# Redesigning an antibody Fv against a Hymenobacter DUF551 protein

The target was a DUF551 domain-containing protein from Hymenobacter, possibly just one domain of it. The site combined two loops with neighbouring strands.

Target sequence: MPPVTTPLWIARAQQLPQPNQQVLVYVPTSWLEITVATYKPTNASKSAHMFVTPDPRGVDRYVKGVTHWMPLPAPPELTNPT

Starting Fv: VH: EVQLVESGGGLVQPKGSLKLSCAASGFTFSKHGMNWVRQAPGKGLEWVARIFNELLDYVTYYADSVKDRFTISRDDSQSMLYLQMNNLKTEDTAMYYCVRGGMKYWGQGTSVTVSS VL: DIQMTQSPASLSASVGETVTITCRASGNIDYKVAWFQQKQGKSPQLLVYNADSLMDGVPSRFSGSGSGTQYSLKINSLQPEDFGSYYCQHVEMSSVTFGGGTKLEIK

Modelled complex:
Amino acid sequence: MPPVTTPLWIARAQQLPQPNQQVLVYVPTSWLEITVATYKPTNASKSAHMFVTPDPRGVDRYVKGVTHWMPLPAPPELTNPT
Amino acid sequence: EVQLVESGGGLVQPKGSLKLSCAASGFTFSKHGMNWVRQAPGKGLEWVARIFNELLDYVTYYADSVKDRFTISRDDSQSMLYLQMNNLKTEDTAMYYCVRGGMKYWGQGTSVTVSS
Amino acid sequence: DIQMTQSPASLSASVGETVTITCRASGNIDYKVAWFQQKQGKSPQLLVYNADSLMDGVPSRFSGSGSGTQYSLKINSLQPEDFGSYYCQHVEMSSVTFGGGTKLEIK
Repeated sequence: MPPVTTPLWIARAQQLPQPNQQVLVYVPTSWLEITVATYKPTNASKSAHMFVTPDPRGVDRYVKGVTHWMPLPAPPELTNPT
Repeated sequence: EVQLVESGGGLVQPKGSLKLSCAASGFTFSKHGMNWVRQAPGKGLEWVARIFNELLDYVTYYADSVKDRFTISRDDSQSMLYLQMNNLKTEDTAMYYCVRGGMKYWGQGTSVTVSS
Repeated sequence: DIQMTQSPASLSASVGETVTITCRASGNIDYKVAWFQQKQGKSPQLLVYNADSLMDGVPSRFSGSGSGTQYSLKINSLQPEDFGSYYCQHVEMSSVTFGGGTKLEIK
């Protein structure tokens, strides 16, 4: 009976994630469009908007063109009646 | 599977008009930006126009070569992309491809020939 | 707008050879480049995105590299199915730019 809701994308201009928070990002110009990135503000400016993708095989890279983000969903819940 | 099927190409005279269509299936069309890309015979790829999804207010952009002559539009309820081409020039002769925003998925193209 | 200068315009090579195609951007594009393959009479297919990430199903003999303004696509041990045209691409919000293309022909 719970309503199915559309996930809420947050415009980066309205709100930034917590430092080092891993989030879904929407990059309308990218070939994947949606990917996981980590928000890492720089020491030079706390308002700097920097998202990086942690590549398991390599170097963190800036993800340019992020327009929106959202928190990662919680892992699926078990359906056990406890 | 993702499918993009272009139609509406043909032979048209200079200064004429033509409207291209692209029918999309196999994905949630309304969640993706869309593009038109063209290729003149024996030449390279040239981006023509893009339209973003509702999240970006359906904003559109055009290559300078077609600005003010071409109009990209979409109908999310019918999963259709369009390209209205006005004041056509011989330089517009090309294969026109419908391309999903991530550029992974391309249609097979529809041919436009602008000739007197 | 960023311009993409691709070289060479054409290239002849034999099966088994290694070739490199280069794309130079008019400004720093920070890995925001893709490579496409187009076989004669077919639509282009995305091979590499973000400079060096291979699309699923692309053979490991393809590799992308580069940084800043200069990027390359390398094809090791050419196979008969690799002949065709190749294009680099850079994308921004307001524009999409392809390189001029490289026609890779069998020697």

On the target, the loops contributed P28 through E33, K64 and G65, and the strands Y26, R61, Y62, T67 and H68. Binder residues are marked VH or VL and numbered sequentially along each chain, not by an antibody scheme. All structures and binding changes were computed, not measured. Each round modified the best design so far, called the parent sequence.

## Round 1: VH F52I and VL V91L

As a result of VH F52I and VL V91L, much predicted affinity was lost. VH F52 had rested against target P28, and VL V91 against target T29 and W31. The variant could not be placed reliably, so neither replacement could be singled out.

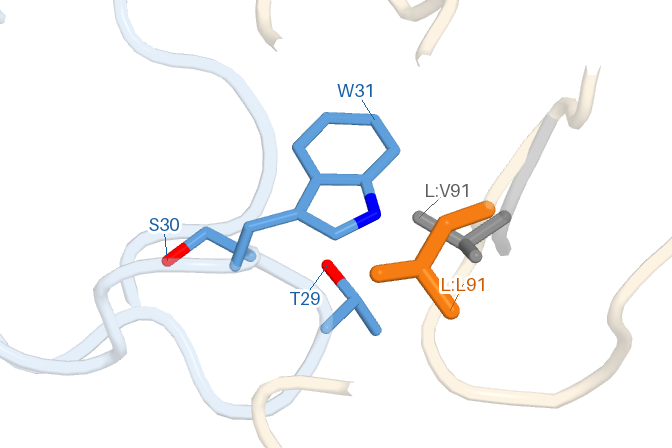
VL V91L overlaid on the parent's pose near target T29, S30 and W31, with the old side chain gray, the new one orange and the target blue. The close-ups each come from a single predicted structure, whose polar contacts are dashed; the text goes by what most predictions agree on, which may be fewer bonds.

## Round 2: VH R50H and VL D30E/V33I

Carrying VH R50H and VL D30E/V33I, the Fv was predicted to bind far more weakly than the parent sequence. VL D30 had formed a salt bridge with target K64, while the other two positions only grazed the target. No dependable pose emerged to explain so large a drop.

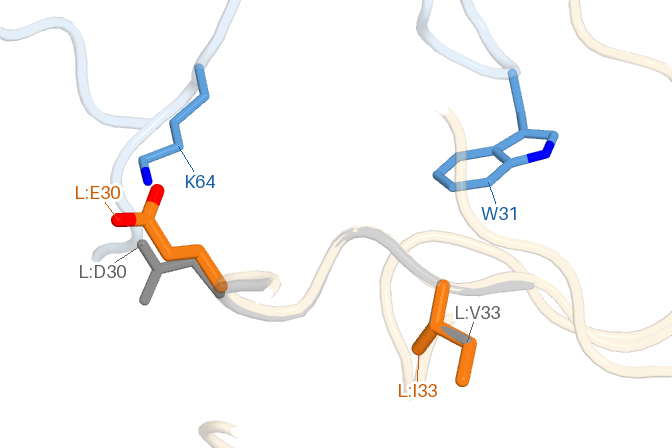
VL D30E/V33I overlaid on the parent's pose, with target W31 and K64.

## Round 3: VL Y49L/N50V

With VL Y49L/N50V, the modelled binder held the target far less firmly, in no clear orientation. Both original residues had flanked target W31. VL Y49 also touched target L32, and VL N50 made a backbone hydrogen bond with target R61. Aliphatic side chains may have fitted the tryptophan's surroundings poorly.

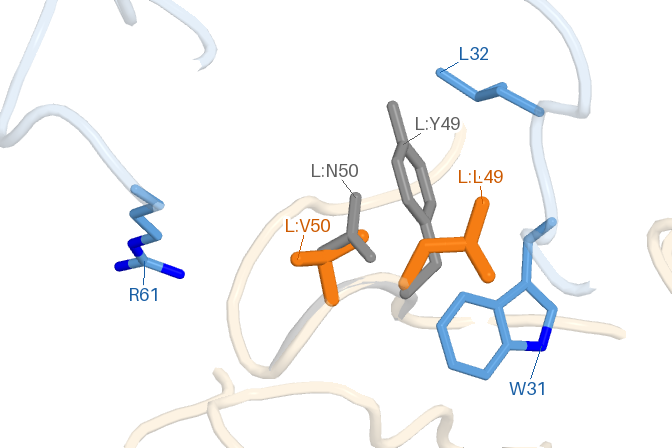
VL Y49L/N50V overlaid on the parent's pose, with target W31, L32 and R61.

## Round 4: VH G33A and VL D52N/M55E

Predicted affinity fell as a result of VH G33A and VL D52N/M55E. Of the three original residues, only VL D52 had made a substantial contact, a salt bridge to target R61. Neutralizing it was a plausible cost, but the variant's pose was too uncertain to tell.

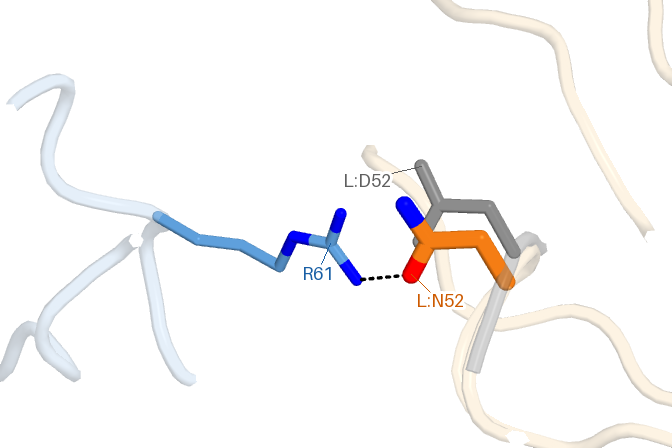
VL D52N beside target R61.

## Round 5: VH G33N/N53R

Carrying VH G33N/N53R, the Fv was expected to bind about as well as the parent sequence, which was kept. VH R53 lost the asparagine's hydrogen bond to target Y26, and VH H32 lost its bond to target E33. The new VH N33 bonded to both, apparently compensating.

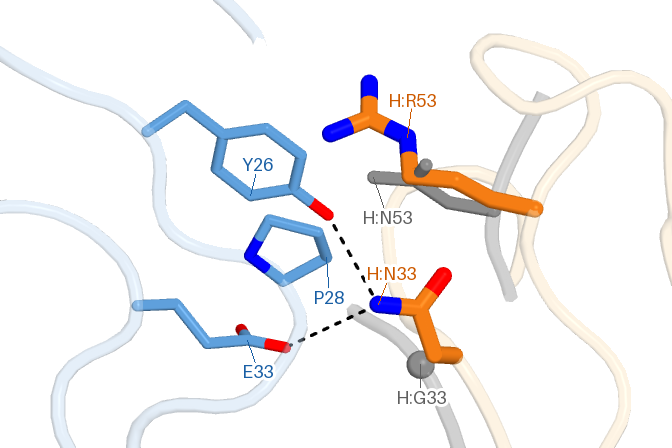
VH G33N/N53R with target Y26, P28 and E33.

## Round 6: VH L56N and VL V91I

With VH L56N and VL V91I, the modelled binder held the target about as firmly, and the parent sequence stayed. VH position 56 traded packing against target Y26 and P28 for packing and a hydrogen bond at target T67. VL I91 kept valine's contacts with target T29 and W31.

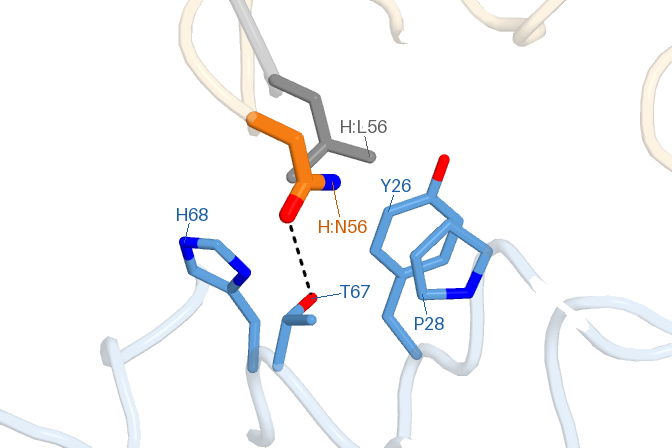
VH L56N with target Y26, P28, T67 and H68.

## Round 7: VH L56P and VL Y31K/V33E

VH L56P and VL Y31K/V33E resulted in a large loss of predicted affinity, leaving no trustworthy pose. VL Y31 had lain against target R61, where lysine would bring like charges together. Proline could also have distorted CDR-H2, and glutamate could have unsettled CDR-L1.

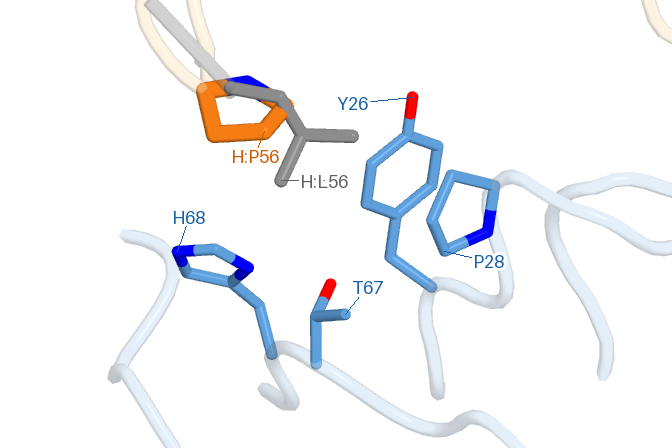
VH L56P overlaid on the parent's pose, with target Y26, P28, T67 and H68.

## Round 8: VH G33A/F52S

Carrying VH G33A/F52S, the Fv was predicted to be a far weaker binder, and its placement was unresolved. Serine removed the ring that had covered target P28. Aromatic rings stack well on proline, so this loss may have mattered here and in round 1, though neither round isolated it.

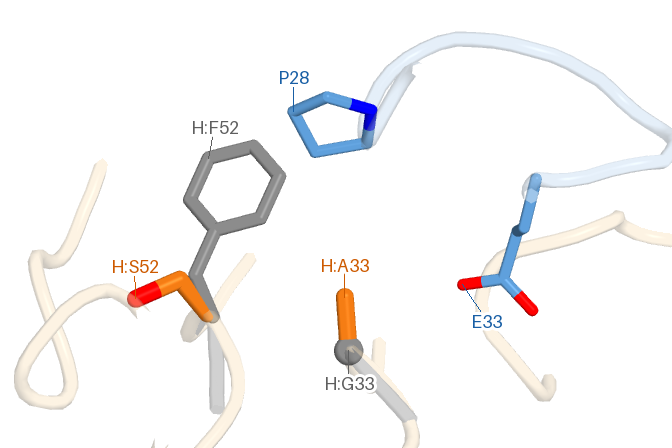
VH G33A/F52S overlaid on the parent's pose, with target P28 and E33.

## Round 9: VH R50D/G102Y

With VH R50D/G102Y, the modelled binder held the target much less firmly and found no convincing pose. VH R50 had skimmed target P28 and T29, and VH G102 target S30, W31 and E33. Either the charge reversal or crowding by tyrosine could have been responsible.

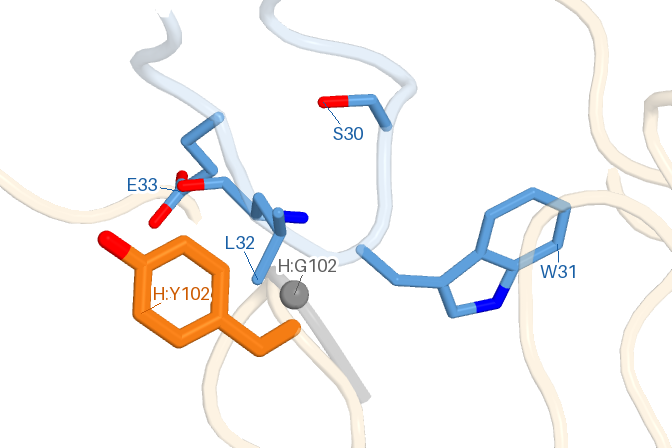
VH G102Y overlaid on the parent's pose, with target S30, W31, L32 and E33.

## Round 10: VL K32E/V91I

As a result of VL K32E/V91I, predicted affinity was gained, and this became the parent sequence. VL K32 had hydrogen-bonded to target T29 and touched target W31. The glutamate instead lay against target K64, while VL I91 packed against target T29. Since VL V91I had appeared in round 6 without a gain, the likelier cause was swapping a positive charge for a negative one near the target's lysine.

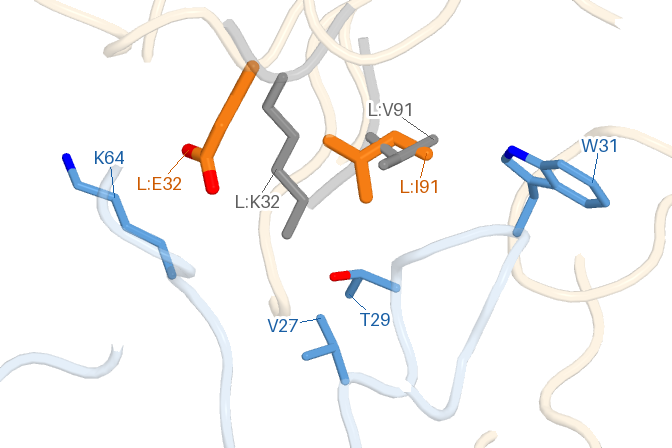
VL K32E/V91I with target V27, T29, W31 and K64.

## Round 11: VH G101S/M103Y

Carrying VH G101S/M103Y, the Fv was predicted to bind more strongly, and both replacements were kept. VH S101 only brushed the target, as glycine had. VH Y103 just reached target W31, which the methionine no longer steadily touched.

Elsewhere, VL A34 and VL Q89 regained contact with target W31, and VL Y49 with target L32, while VH K104 and VL M55 lost their packing against the tryptophan. The benefit may therefore have come indirectly, from reseating that ring.

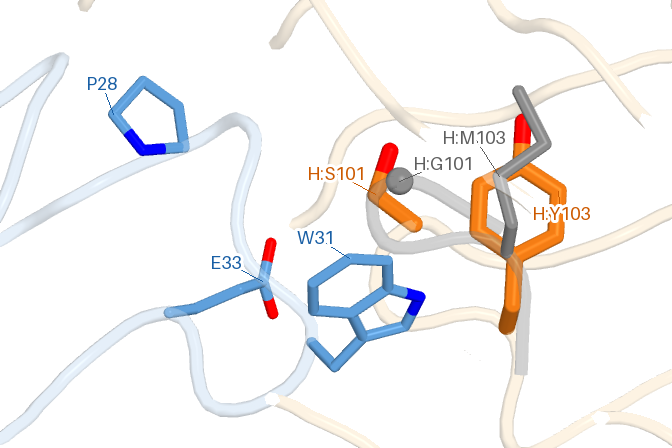
VH G101S/M103Y with target P28, W31 and E33.

## Round 12: VH S101N and VL E32Q/E92S

With VH S101N and VL E32Q/E92S, the modelled binder held the target less firmly. In the parent sequence, VL E32 packed against target W31 and K64 and formed a salt bridge with the latter. Glutamine, similar in size but neutral, scarcely reached either, again suggesting that charge mattered. VH N101 added a hydrogen bond to the backbone of target P28, and VL position 92 stayed peripheral.

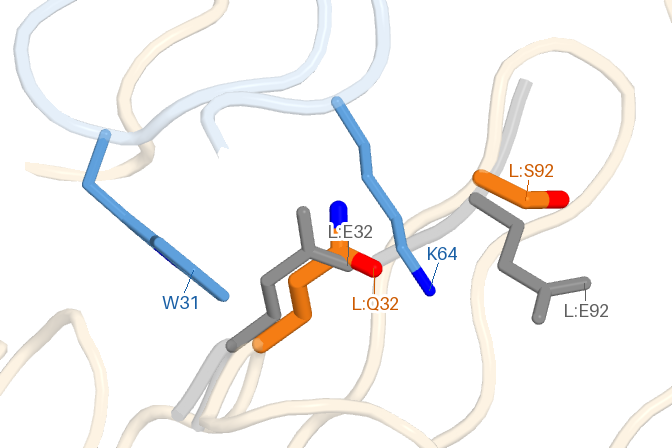
VL E32Q/E92S with target W31 and K64.

## Round 13: VH G33L and VL D30E/V33L

Predicted affinity rose as a result of VH G33L and VL D30E/V33L, and all three were carried forward. Where glycine had made no steady contact, VH L33 covered target P28 and T29. VH S101 gained a hydrogen bond to target E33, VH Y103 settled against target W31, and VH R50 against target T29.

VL E30 touched target K64 without aspartate's salt bridge, and VL L33 remained marginal. Added VH packing was thus a plausible, though unisolated, explanation. VL D30E had also featured in round 2, with the opposite outcome.

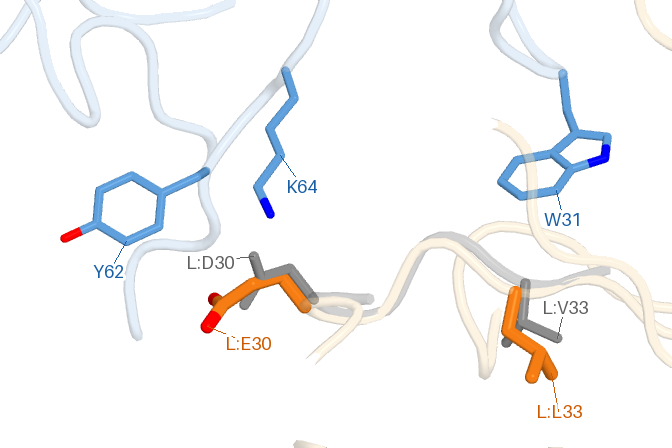
VL D30E/V33L with target W31, Y62 and K64.

## Round 14: VH F52M/G102K and VL Y49F

Carrying VH F52M/G102K and VL Y49F, the Fv was expected to bind more weakly than the parent sequence. VH K102 gained a salt bridge to target E33, and VL F49 preserved tyrosine's packing. However, VH M52 gave up the ring's packing against target P28 and T29, and the hydrogen bonds from VH H32 and VH N53 disappeared. Those losses apparently outweighed the new charge pair.

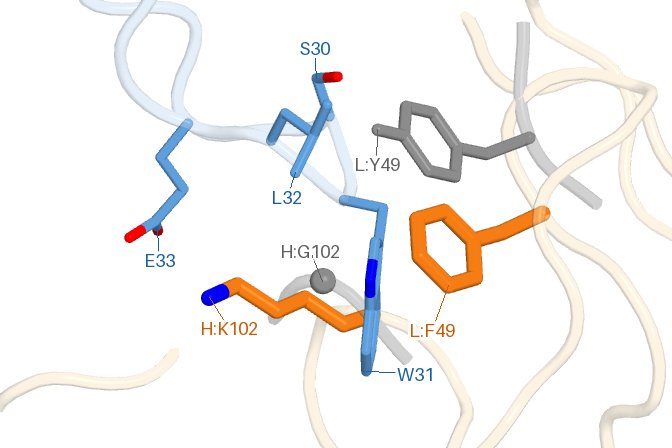
VH G102K and VL Y49F with target S30, W31, L32 and E33.

## Round 15: VH N53H and VL Y31E/E32R

With VH N53H and VL Y31E/E32R, the modelled binder held the target far less firmly and could not be positioned with confidence. The replacements removed the asparagine bonded to target Y26 and the ring against target R61, and returned a positive charge near target K64. Any of these could have contributed.

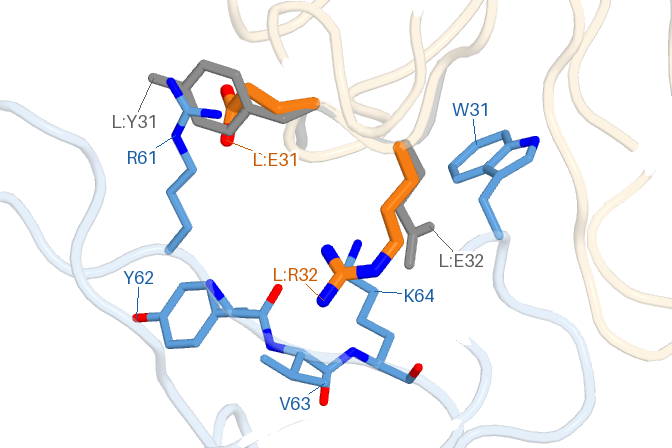
VL Y31E/E32R overlaid on the parent's pose, with target W31 and R61 through K64.

## Round 16: VH L55I/K104R

As a result of VH L55I/K104R, predicted affinity was neither clearly gained nor lost, so the parent sequence stood. VH L55 had packed against target Y26 and H68, whereas isoleucine only grazed the histidine, suggesting a tolerant edge. Neither side chain at VH position 104 made steady contact.

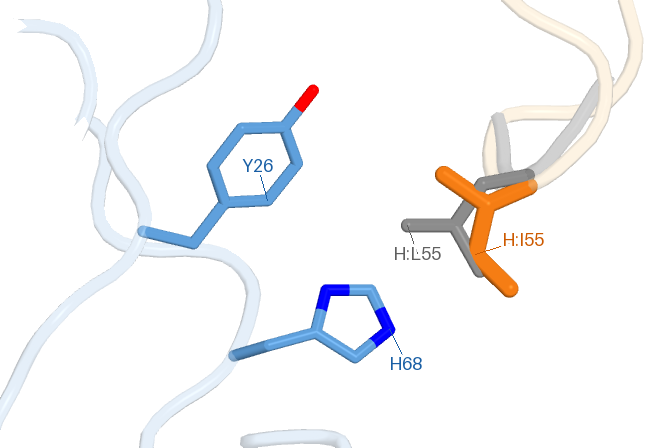
VH L55I with target Y26 and H68.

## What the predictions favored

The best design came from round 13 and carried VH G33L/G101S/M103Y and VL D30E/K32E/V33L/V91I. It was predicted to bind far better than the start, with moderate confidence in the modelled interface.

Final Fv: VH: EVQLVESGGGLVQPKGSLKLSCAASGFTFSKHLMNWVRQAPGKGLEWVARIFNELLDYVTYYADSVKDRFTISRDDSQSMLYLQMNNLKTEDTAMYYCVRSGYKYWGQGTSVTVSS VL: DIQMTQSPASLSASVGETVTITCRASGNIEYELAWFQQKQGKSPQLLVYNADSLMDGVPSRFSGSGSGTQYSLKINSLQPEDFGSYYCQHIEMSSVTFGGGTKLEIK

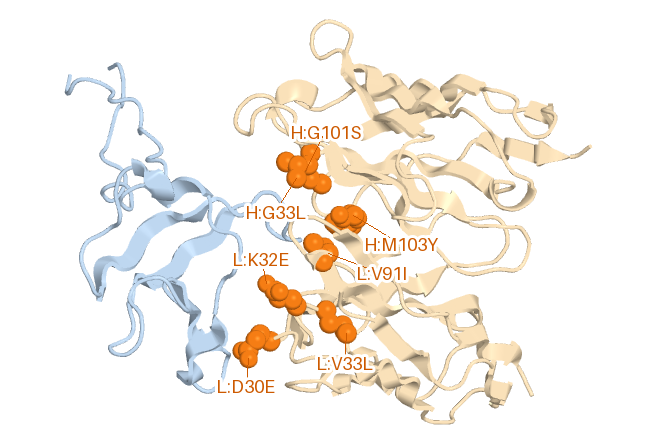
The final complex, with the target pale blue, the binder pale orange and side chains that differ from the start as orange spheres.

The predictions favored enclosing target W31 with aromatic VH Y103 and VL Y49, aliphatic VL A34, L46 and I91, and a hydrogen bond from VL Q89. Target P28 and T29 suited hydrophobic cover from VH L33 and the ring of VH F52. Short polar side chains supplied hydrogen bonds: VH N53 to target Y26, and VH H32 and S101 to target E33.

The target's basic patch favored acidic and aromatic partners, with VL E30 and E32 beside target K64, and VL D52 and Y31 at target R61.

Because replacements always came in groups, the cautions remain inferences. The predictions argued against removing the rings at VH 52, VL 31 or VL 49, losing the negative charge at VL 32 or VL 52, replacing VH R50, or putting a large side chain at VH 102.